Mutating a nanobody against a Schizotequatrovirus coil-containing protein

The target was a coil-containing protein from Schizotequatrovirus, or possibly one domain of it.

Target sequence: MKYVLKEEGRNSSHIPTGDIGLLAHEDEENYVYVYWFSVDELHHYHKSDNAISIQTNDCPDKKAIARAKHLLEMGQTTDEEREETMTFFQNKVQNVLHNATEFANRIKYNLSEFEQFDCSEFTLTSVVLDEDGDVCIRFDEMYAGGDEGVITYSHNIQDFWDAESTVKTIQGYIDEATQRDKKMKLEQEREQKENETQEKKELKRLMQKYIFSELQI

Starting binder, a 124-residue nanobody: QVQLVESGGGLVQTGDSLRLSCAASGRTFSDLNAGWFRQAPGKERELVAAIRWDGKITYYADFAKGRFTISRDNAKNMLYLRMSSLKPEDTAVYYCAAMYGLGGRLNPEEVDYWGQGTQVTVSS

Computed backbone of the complex, before any changes:
Amino acid sequence: MKYVLKEEGRNSSHIPTGDIGLLAHEDEENYVYVYWFSVDELHHYHKSDNAISIQTNDCPDKKAIARAKHLLEMGQTTDEEREETMTFFQNKVQNVLHNATEFANRIKYNLSEFEQFDCSEFTLTSVVLDEDGDVCIRFDEMYAGGDEGVITYSHNIQDFWDAESTVKTIQGYIDEATQRDKKMKLEQEREQKENETQEKKELKRLMQKYIFSELQI
Amino acid sequence: QVQLVESGGGLVQTGDSLRLSCAASGRTFSDLNAGWFRQAPGKERELVAAIRWDGKITYYADFAKGRFTISRDNAKNMLYLRMSSLKPEDTAVYYCAAMYGLGGRLNPEEVDYWGQGTQVTVSS
């Protein structure tokens, strides 16, 4: 099941914009059926309503998938099932924020040679989910002179969903930094060769000028 | 090589909002970190905000926090600065910038490509 984000859309709903759900079913009449974690409810929307955006990532949680399928088939939610789903969602958010905090601490101390932003002079001040469902990591410049800049990392919730996703996110930064370092070195080498070529051309021009001057004597 | 052309500057009043745009030439802009600098008369050019090539990491100077928003659209090769709650102190020439490295030091000497600048004037 793919993740779904709630959009403003044309459909009036008590489901807030930015809420997270699962795509439980698509029918032949262009309706989509979405399980919303926050309310433990199944809702349906016509695709033309633009009420949801389907994400590329699949939800790996078999318990959540089973819950969405159950609601699709039965149309009912028990109080125990709702409580269990809300507890799961709250624990999942805490785990995501924990994973994002581990990432932030790693970026601060261990990735400086591969990271494009050096956070060593900054303090981690918040790790939160925003209204759009993005994990926002904020570093504030410590000290002292009054000019305190801010660095913010913005990531999709899936980037920190579990330990495997968090490691992939960290590795992605390392890989991207390595790739960019190679590109920078290649560009510096190209500029050096172009400068040497221009210097050789100028030397050749000056030598020809000197020879021409000698012949005019 | 990258060419940068700013637009959207002008004369506004204290408290107004303004959006600056920077059009970049060349596909390599999406490989570069980008930012906005500003220079008031008689002052040194200073960083306003910067954004990673993929848009995932942003930096804001202290005076810009909570008032300015940097963004980019790599499909259109565009960089933006939305400025709100403008003050007379924000009066300056604003420059689009592109650079390979952001290594925690964002100063004018580390910029690889500059735009021509656009004037923003905020009246009392």
């Amino acid at each position: 099941m793919k993740y779904v984000l709630k959009e403003e859309g044309r459909n009036s709903s008590h489901i807030p914009t930015g809420d997270i759900g699962l795509l439980a079913h698509e029918d032949e009449e262009n309706y989509v059926y979405v399980y919303w974690f926050s309310v433990d409810e199944l809702h349906h929307y016509h695709k033309s309503d633009n009420a949801i955006s389907i994400q590329t990532n699949d939800c790996p949680d078999k318990k959540a998938i089973a819950r969405a399928k159950h609601l699709l088939e039965m149309g009912q939610t028990t109080d125990e099932e709702r409580e269990e789903t809300m507890t799961f969602f709250q624990n999942k958010v805490q785990n995501v924020l924990h994973n994002a905090t581990e990432f932030a601490n790693r970026i601060k101390y261990n990735l400086s040679e591969f990271e494009q932003f050096d956070c060593s002079e900054f303090t981690l001040t918040s790790v939160v989910l925003d209204e759009d469902g993005d994990v926002c990591i904020r570093f504030d410049e410590m000290y002292a002179g009054g000019d305190e800049g801010v660095i913010t990392y913005s990531h999709n919730i899936q980037d920190f969903w579990d330990a495997e996703s968090t490691v992939k996110t960290i590795q992605g930064y390392i890989d991207e930094a390595t790739q960019r370092d190679k590109k920078m070195k290649l560009e510096q080498e190209r500029e050096q060769k172009e400068n040497e070529t221009q210097e050789k051309k100028e030397l050749k021009r000056l030598m020809q000028k000197y020879i021409f001057s000698e012949l005019q004597i | 090589q990258v060419q940068l052309v700013e637009s959207g500057g002008g004369l506004v009043q204290t408290g107004d909002s303004l959006r600056l745009s920077c059009a970049a030439s060349g596909r390599t802009f999406s490989d570069l970190n980008a930012g906005w600098f500003r220079q008031a008369p008689g002052k040194e050019r200073e960083l306003v905000a910067a954004i990673r090539w993929d848009g995932k990491i942003t930096y804001y100077a202290d005076f810009a926090k909570g008032r300015f928003t940097i963004s980019r659209d790599n499909a259109k090769n565009m960089l933006y600065l939305r400025m709100s709650s403008l003050k007379p102190e924000d009066t300056a020439v604003y420059y689009c910038a592109a650079m390979y490295g952001l290594g925690g030091r964002l100063n004018p000497e580390e910029v690889d490509y500059w735009g021509q600048g656009t004037q923003v004037t905020v009246s009392s």

The target site had three parts: a helical face running from Tyr173 through Glu176, Arg180, Lys183 and Met184; a strand from Val150 to His155; and acidic loops around Phe117 and Asp147. In the starting model, the binder's CDR2 loop and adjoining framework paired with the strand through backbone hydrogen bonds, while all three CDRs reached the helix. Every structure and binding outcome here was computed, not measured. Each design was made from the best one so far, called the baseline, and compared with it.

1. Binder Asn33 was mutated to Phe in CDR1, and Arg52 to Leu in CDR2. Asn33 had only grazed target Gln116 and Arg180, whereas Arg52 had rested against Phe117 and Tyr173 and formed a salt bridge with Glu176. Our model estimated that the pair greatly diminished binding, and the baseline was kept. No reliable bound structure emerged. Leucine could not replace the charge pairing with Glu176, a plausible cost, although the bulky Phe33 may also have contributed.

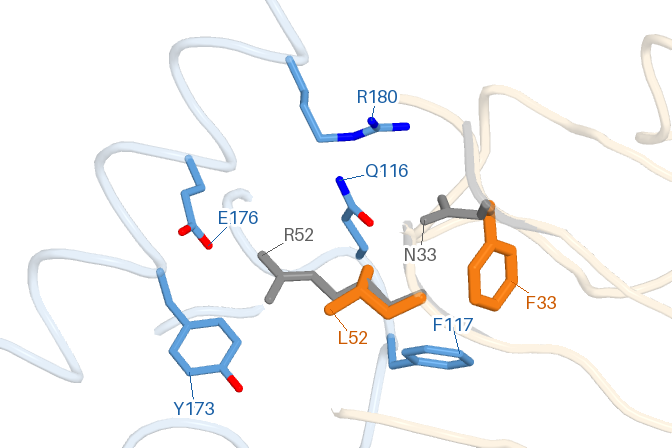
Binder Arg52 to Leu and Asn33 to Phe, overlaid on the baseline pose, with old side chains gray, new ones orange, and target Gln116, Phe117, Tyr173, Glu176 and Arg180 blue. Only one of the repeated predictions is pictured each time, with dashes for its possible hydrogen bonds; the description keeps to bonds found in a majority of the models.

2. This design changed binder Tyr59 to His in CDR2 and Gly101 to Glu in CDR3. Tyr59 had nestled among target Phe117, Phe122, Gly149 and Ile151, and Gly101 had lightly touched Arg180. For predicted binding, the combination was very harmful, and it was dropped. The binder could not be placed with confidence. The smaller, more polar histidine may have suited the hydrophobic patch poorly, or CDR3 may have needed glycine's flexibility.

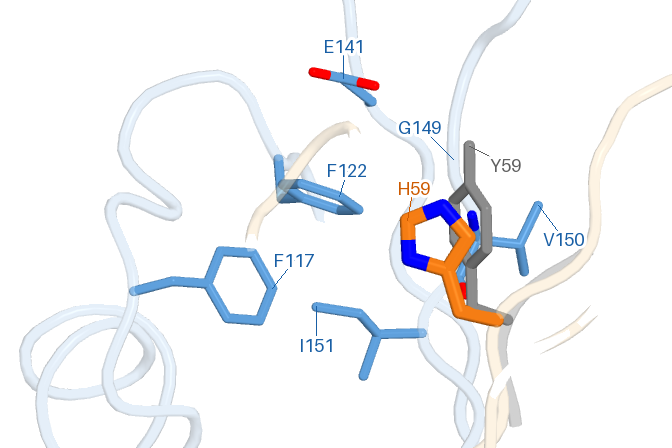
Binder Tyr59 to His, with target Phe117, Phe122, Gly149 and Ile151.

3. In the binder's CDR3, Met99 was changed to Trp and Tyr100 to Met. Met99 had brushed target Arg180, while Tyr100 had made a backbone hydrogen bond to Arg180 and leaned on Met184. With both mutations, the binder's modelled hold tightened, and this design became the baseline. Met100 lay against target Lys183, and Trp99 had no consistent partner. Binder Leu102 gained contact with target Glu115, while both it and Ile57 lost packing against target Phe117. CDR3 may have settled differently, but neither mutation could be credited alone.

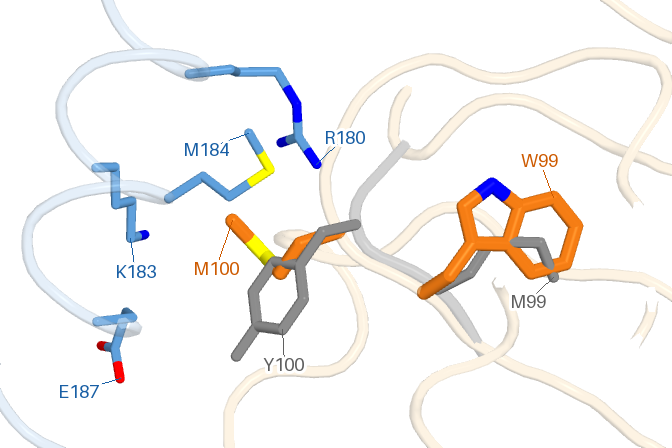
Binder Met99 to Trp and Tyr100 to Met, with target Arg180, Lys183, Met184 and Glu187.

4. Binder Arg52 was mutated to Tyr. In the baseline, this arginine had contacted target Tyr173 and paired with the charge of Glu176. Against the baseline, the mutation was predicted to lose heavily on binding, and it was discarded. No trustworthy pose was obtained. This single change suggested that a rigid, neutral ring could not stand in for a long, flexible cation beside Glu176, consistent with the leucine in design 1.

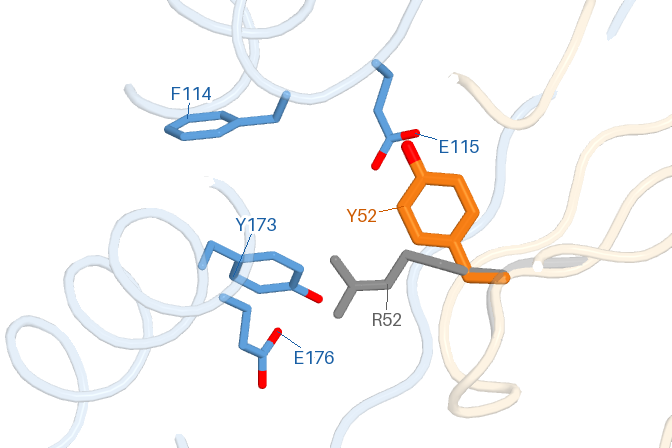
Binder Arg52 to Tyr, overlaid on the baseline pose, with target Phe114, Glu115, Tyr173 and Glu176.

5. Binder Met100, which had lain against target Lys183, was changed to Val. Set against the baseline, the variant was a weaker binder in the prediction and was not kept. Val100 only skimmed target Arg180, and binder Tyr60 lost its packing against target Val150. The short, branched valine probably lacked the reach to cover the helix's long side chains.

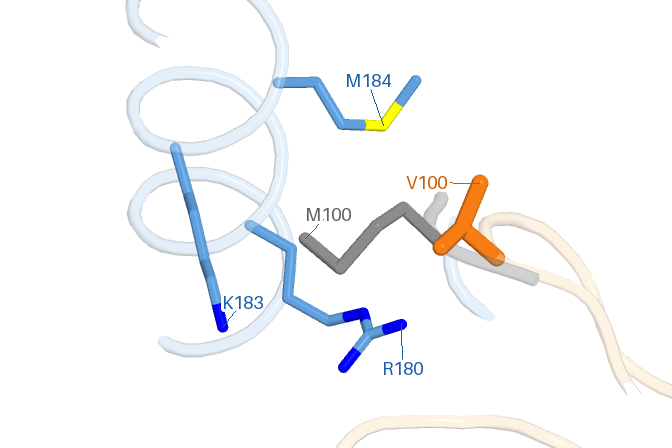
Binder Met100 to Val, with target Arg180, Lys183 and Met184.

6. The mutation here was binder Lys56 to Arg, in CDR2. Lys56 had shared a backbone hydrogen bond with target Ser154. Our model estimated essentially no change in binding, so the baseline retained lysine. Arg56 preserved the bond and added contact with target His155. The position probably contributed mainly through its backbone, which either long, basic residue could supply.

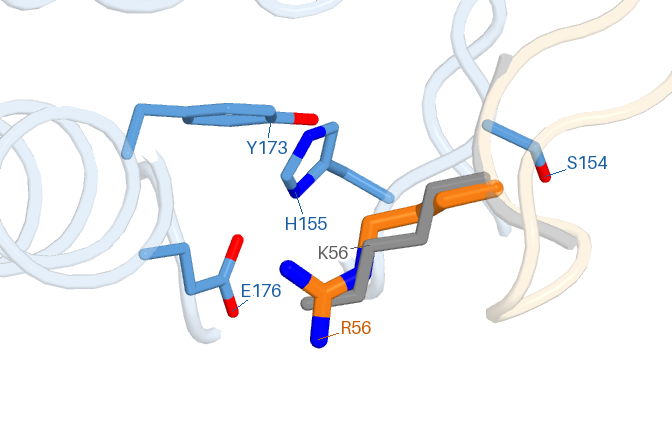
Binder Lys56 to Arg, with target Ser154, His155, Tyr173 and Glu176.

7. Binder Ile57 was mutated to Tyr in CDR2. The isoleucine had sat against target Tyr153 and Tyr173, where strand met helix. For computed binding, the mutation was severely harmful, and isoleucine stayed. The model found no convincing placement. A larger ring with a polar tip may have crowded the two target tyrosines and disturbed the neighbouring backbone pairing.

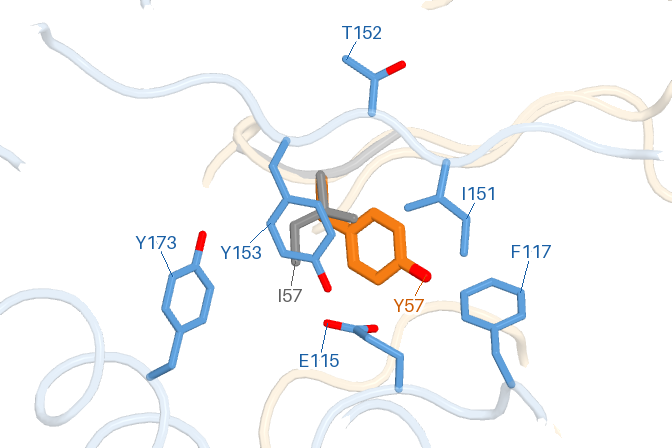
Binder Ile57 to Tyr, overlaid on the baseline pose, with target Phe117, Ile151, Tyr153 and Tyr173.

8. This design combined binder Tyr59 to Pro with Leu102 to Ile in CDR3. Tyr59 had contacted target Gly149 and Ile151, and Leu102 had lain along Phe114, Glu115 and Gln116. With these mutations, the predicted hold loosened sharply, and the baseline stood. The bound arrangement was uncertain. Proline removed the aromatic ring and could have distorted the binder's pairing strand, though a cost from the altered branching at 102 could not be excluded.

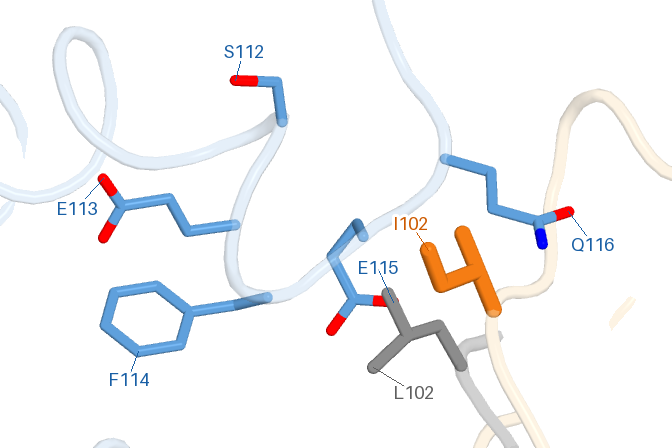
Binder Leu102 to Ile, overlaid on the baseline pose, with target Phe114, Glu115 and Gln116.

9. Binder Lys56 to Arg was paired with Thr58 to Arg in CDR2. The original residues had bonded, backbone to backbone, with target Ser154 and Thr152 respectively. Against the baseline, the pair was expected to lose on binding by a wide margin, and it was set aside. No dependable contacts could be read. Because Arg56 alone had been neutral, Arg58 was the likelier cause, perhaps because it replaced a compact, strand-favoring residue with a long, charged one.

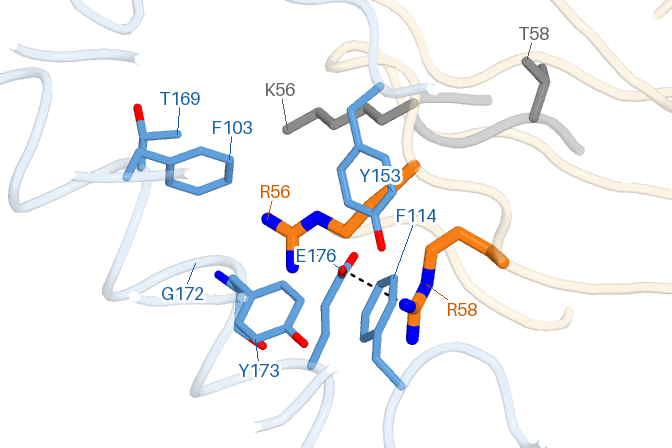
Binder Lys56 to Arg and Thr58 to Arg, with target Phe114, Tyr153, Tyr173 and Glu176.

10. Binder Tyr59 was changed to Val and Leu102 to Arg. The tyrosine had covered target Gly149 and Ile151, and the leucine had met Phe114 through Gln116. The variant was computed to be a much weaker binder than the baseline and was dropped. It had no well-defined pose. Valine suits strands but may have been too small to replace the ring, and the effect of the new charge at 102 could not be separated.

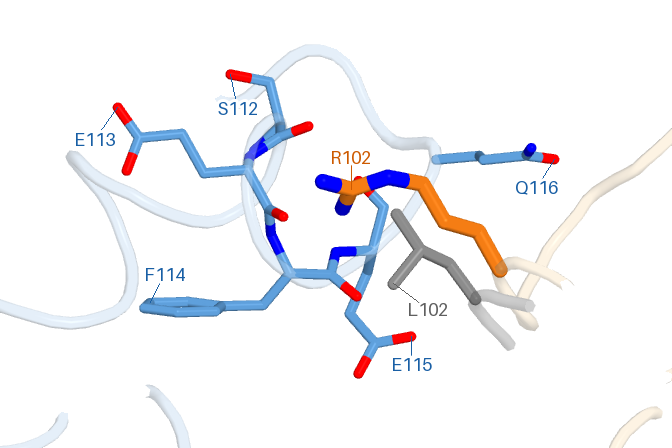
Binder Leu102 to Arg, overlaid on the baseline pose, with target Glu113, Phe114, Glu115 and Gln116.

11. Binder Gly104 to Arg and Arg105 to Tyr were made together in CDR3. Gly104 had made glancing contact with target Glu115 and Phe117, and Arg105 had formed salt bridges with Glu141 and Asp147. Our model estimated that binding stayed about level, and neither mutation was carried forward. Arg104 just reached target Gln116, Tyr105 made no lasting contact, and binder Gly103 gained a backbone hydrogen bond with Gln116. That bond may have offset the lost salt bridges, or they may have contributed little.

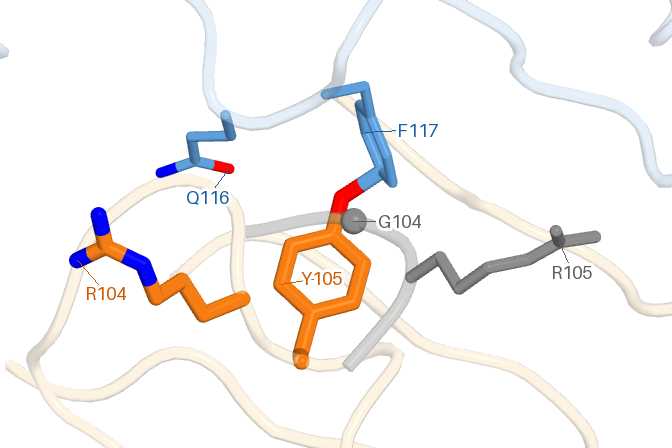
Binder Gly104 to Arg and Arg105 to Tyr, with the baseline overlaid on the new pose beside target Gln116 and Phe117.

12. Binder Gly103 and Leu106, both in CDR3, were each mutated to Asn. Gly103 had brushed target Glu115, Gln116 and Phe117, and Leu106 had grazed Gln116. For modelled binding, the pair was harmful, and the baseline remained. Asn103 and binder Ile57 both gained packing against target Phe117, while Asn106 found no stable partner. These contacts did not explain the decline.

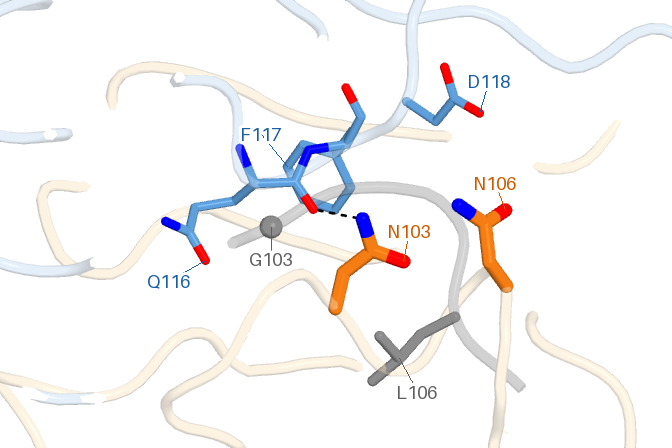
Binder Gly103 to Asn and Leu106 to Asn, with the baseline overlaid on the new pose beside target Gln116, Phe117 and Asp118.

13. This design changed binder Thr58 to Val and Tyr59 to Lys. Thr58 had paired with the backbone of target Thr152, and Tyr59 had rested on Gly149 and Ile151. With these mutations, the computed hold loosened greatly, and both were discarded. No credible complex resulted. A charged lysine probably fitted the hydrophobic patch poorly, although losing the threonine hydroxyl might also have mattered.

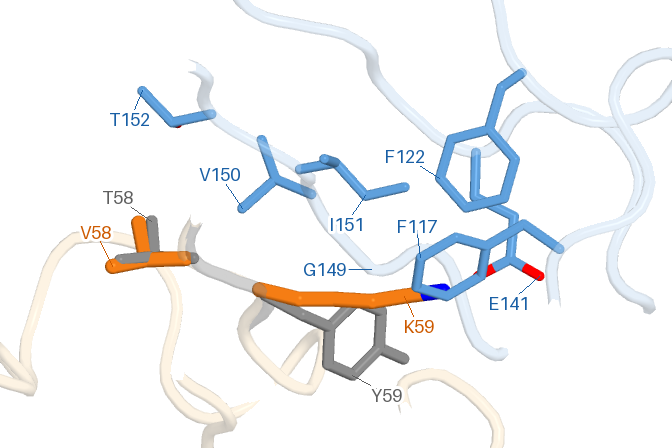
Binder Thr58 to Val and Tyr59 to Lys, overlaid on the baseline pose, with target Phe117, Phe122, Gly149, Ile151 and Thr152.

14. Binder Met100 was mutated to Trp. The methionine's contact had been with target Lys183. Against the baseline, the mutation was predicted to win on binding, and it was adopted. Trp100 spread across target Arg180, Lys183, Met184 and Glu187 and made a backbone hydrogen bond to Arg180. Binder Asp31 gained packing against target Lys183, as did binder Ala50 and Arg52 against target Phe117. The broad indole probably covered the nonpolar stretches of the helix's side chains, fitting the order of Trp over Met over Val. Tyrosine had never been compared with these on the same background.

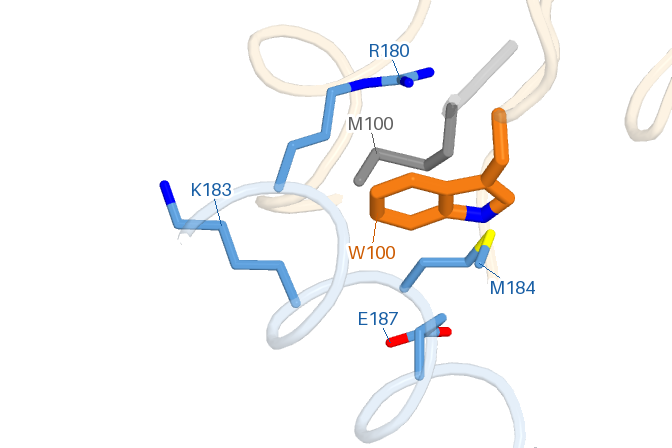
Binder Met100 to Trp, with target Arg180, Lys183, Met184 and Glu187.

Design 14 was the best overall. It differed from the start by Met99 to Trp and Tyr100 to Trp, had a confidently modelled interface, and was predicted to bind far better.

Final sequence: QVQLVESGGGLVQTGDSLRLSCAASGRTFSDLNAGWFRQAPGKERELVAAIRWDGKITYYADFAKGRFTISRDNAKNMLYLRMSSLKPEDTAVYYCAAWWGLGGRLNPEEVDYWGQGTQVTVSS

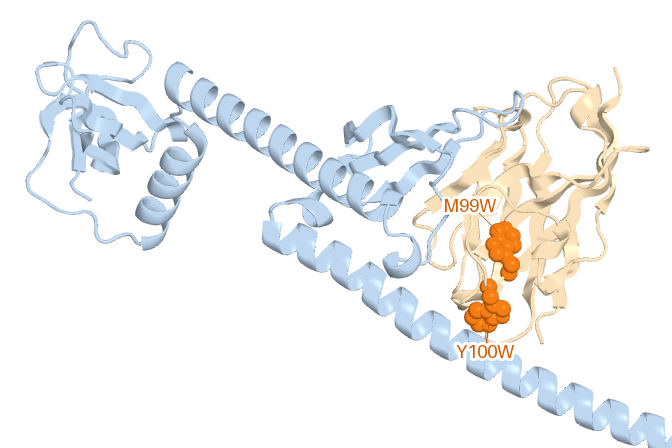
The final complex, with the target pale blue, the binder pale orange, and the changed side chains, Trp99 and Trp100, as orange spheres.

The predictions favored a binder that paired with the target strand while covering the helix. Binder positions 56, 58 and 60 supplied the backbone pairing, with Lys or Arg accepted at 56 and Thr best retained at 58. Between them, the compact hydrophobic Ile57 and aromatic Tyr59 met target Phe117, Phe122, Ile151 and Tyr153. Arginine was preferred at binder position 52, against target Phe117 and Tyr173. Its salt bridge to Glu176 was not among the final contacts, so its shape may have mattered as well as its charge. On the helix, the models favored Trp at binder position 100, alongside Trp99, whose own contribution was never isolated, and the acidic Asp31 opposite target Lys183. Binder positions 104 and 105 tolerated the one paired change tried.

The predictions argued against replacing binder Arg52, putting bulky residues at 57 or 58, shortening the side chain at 100, or introducing Asn at both 103 and 106. Every design lacking Tyr59 also fared far worse, though each carried a second mutation.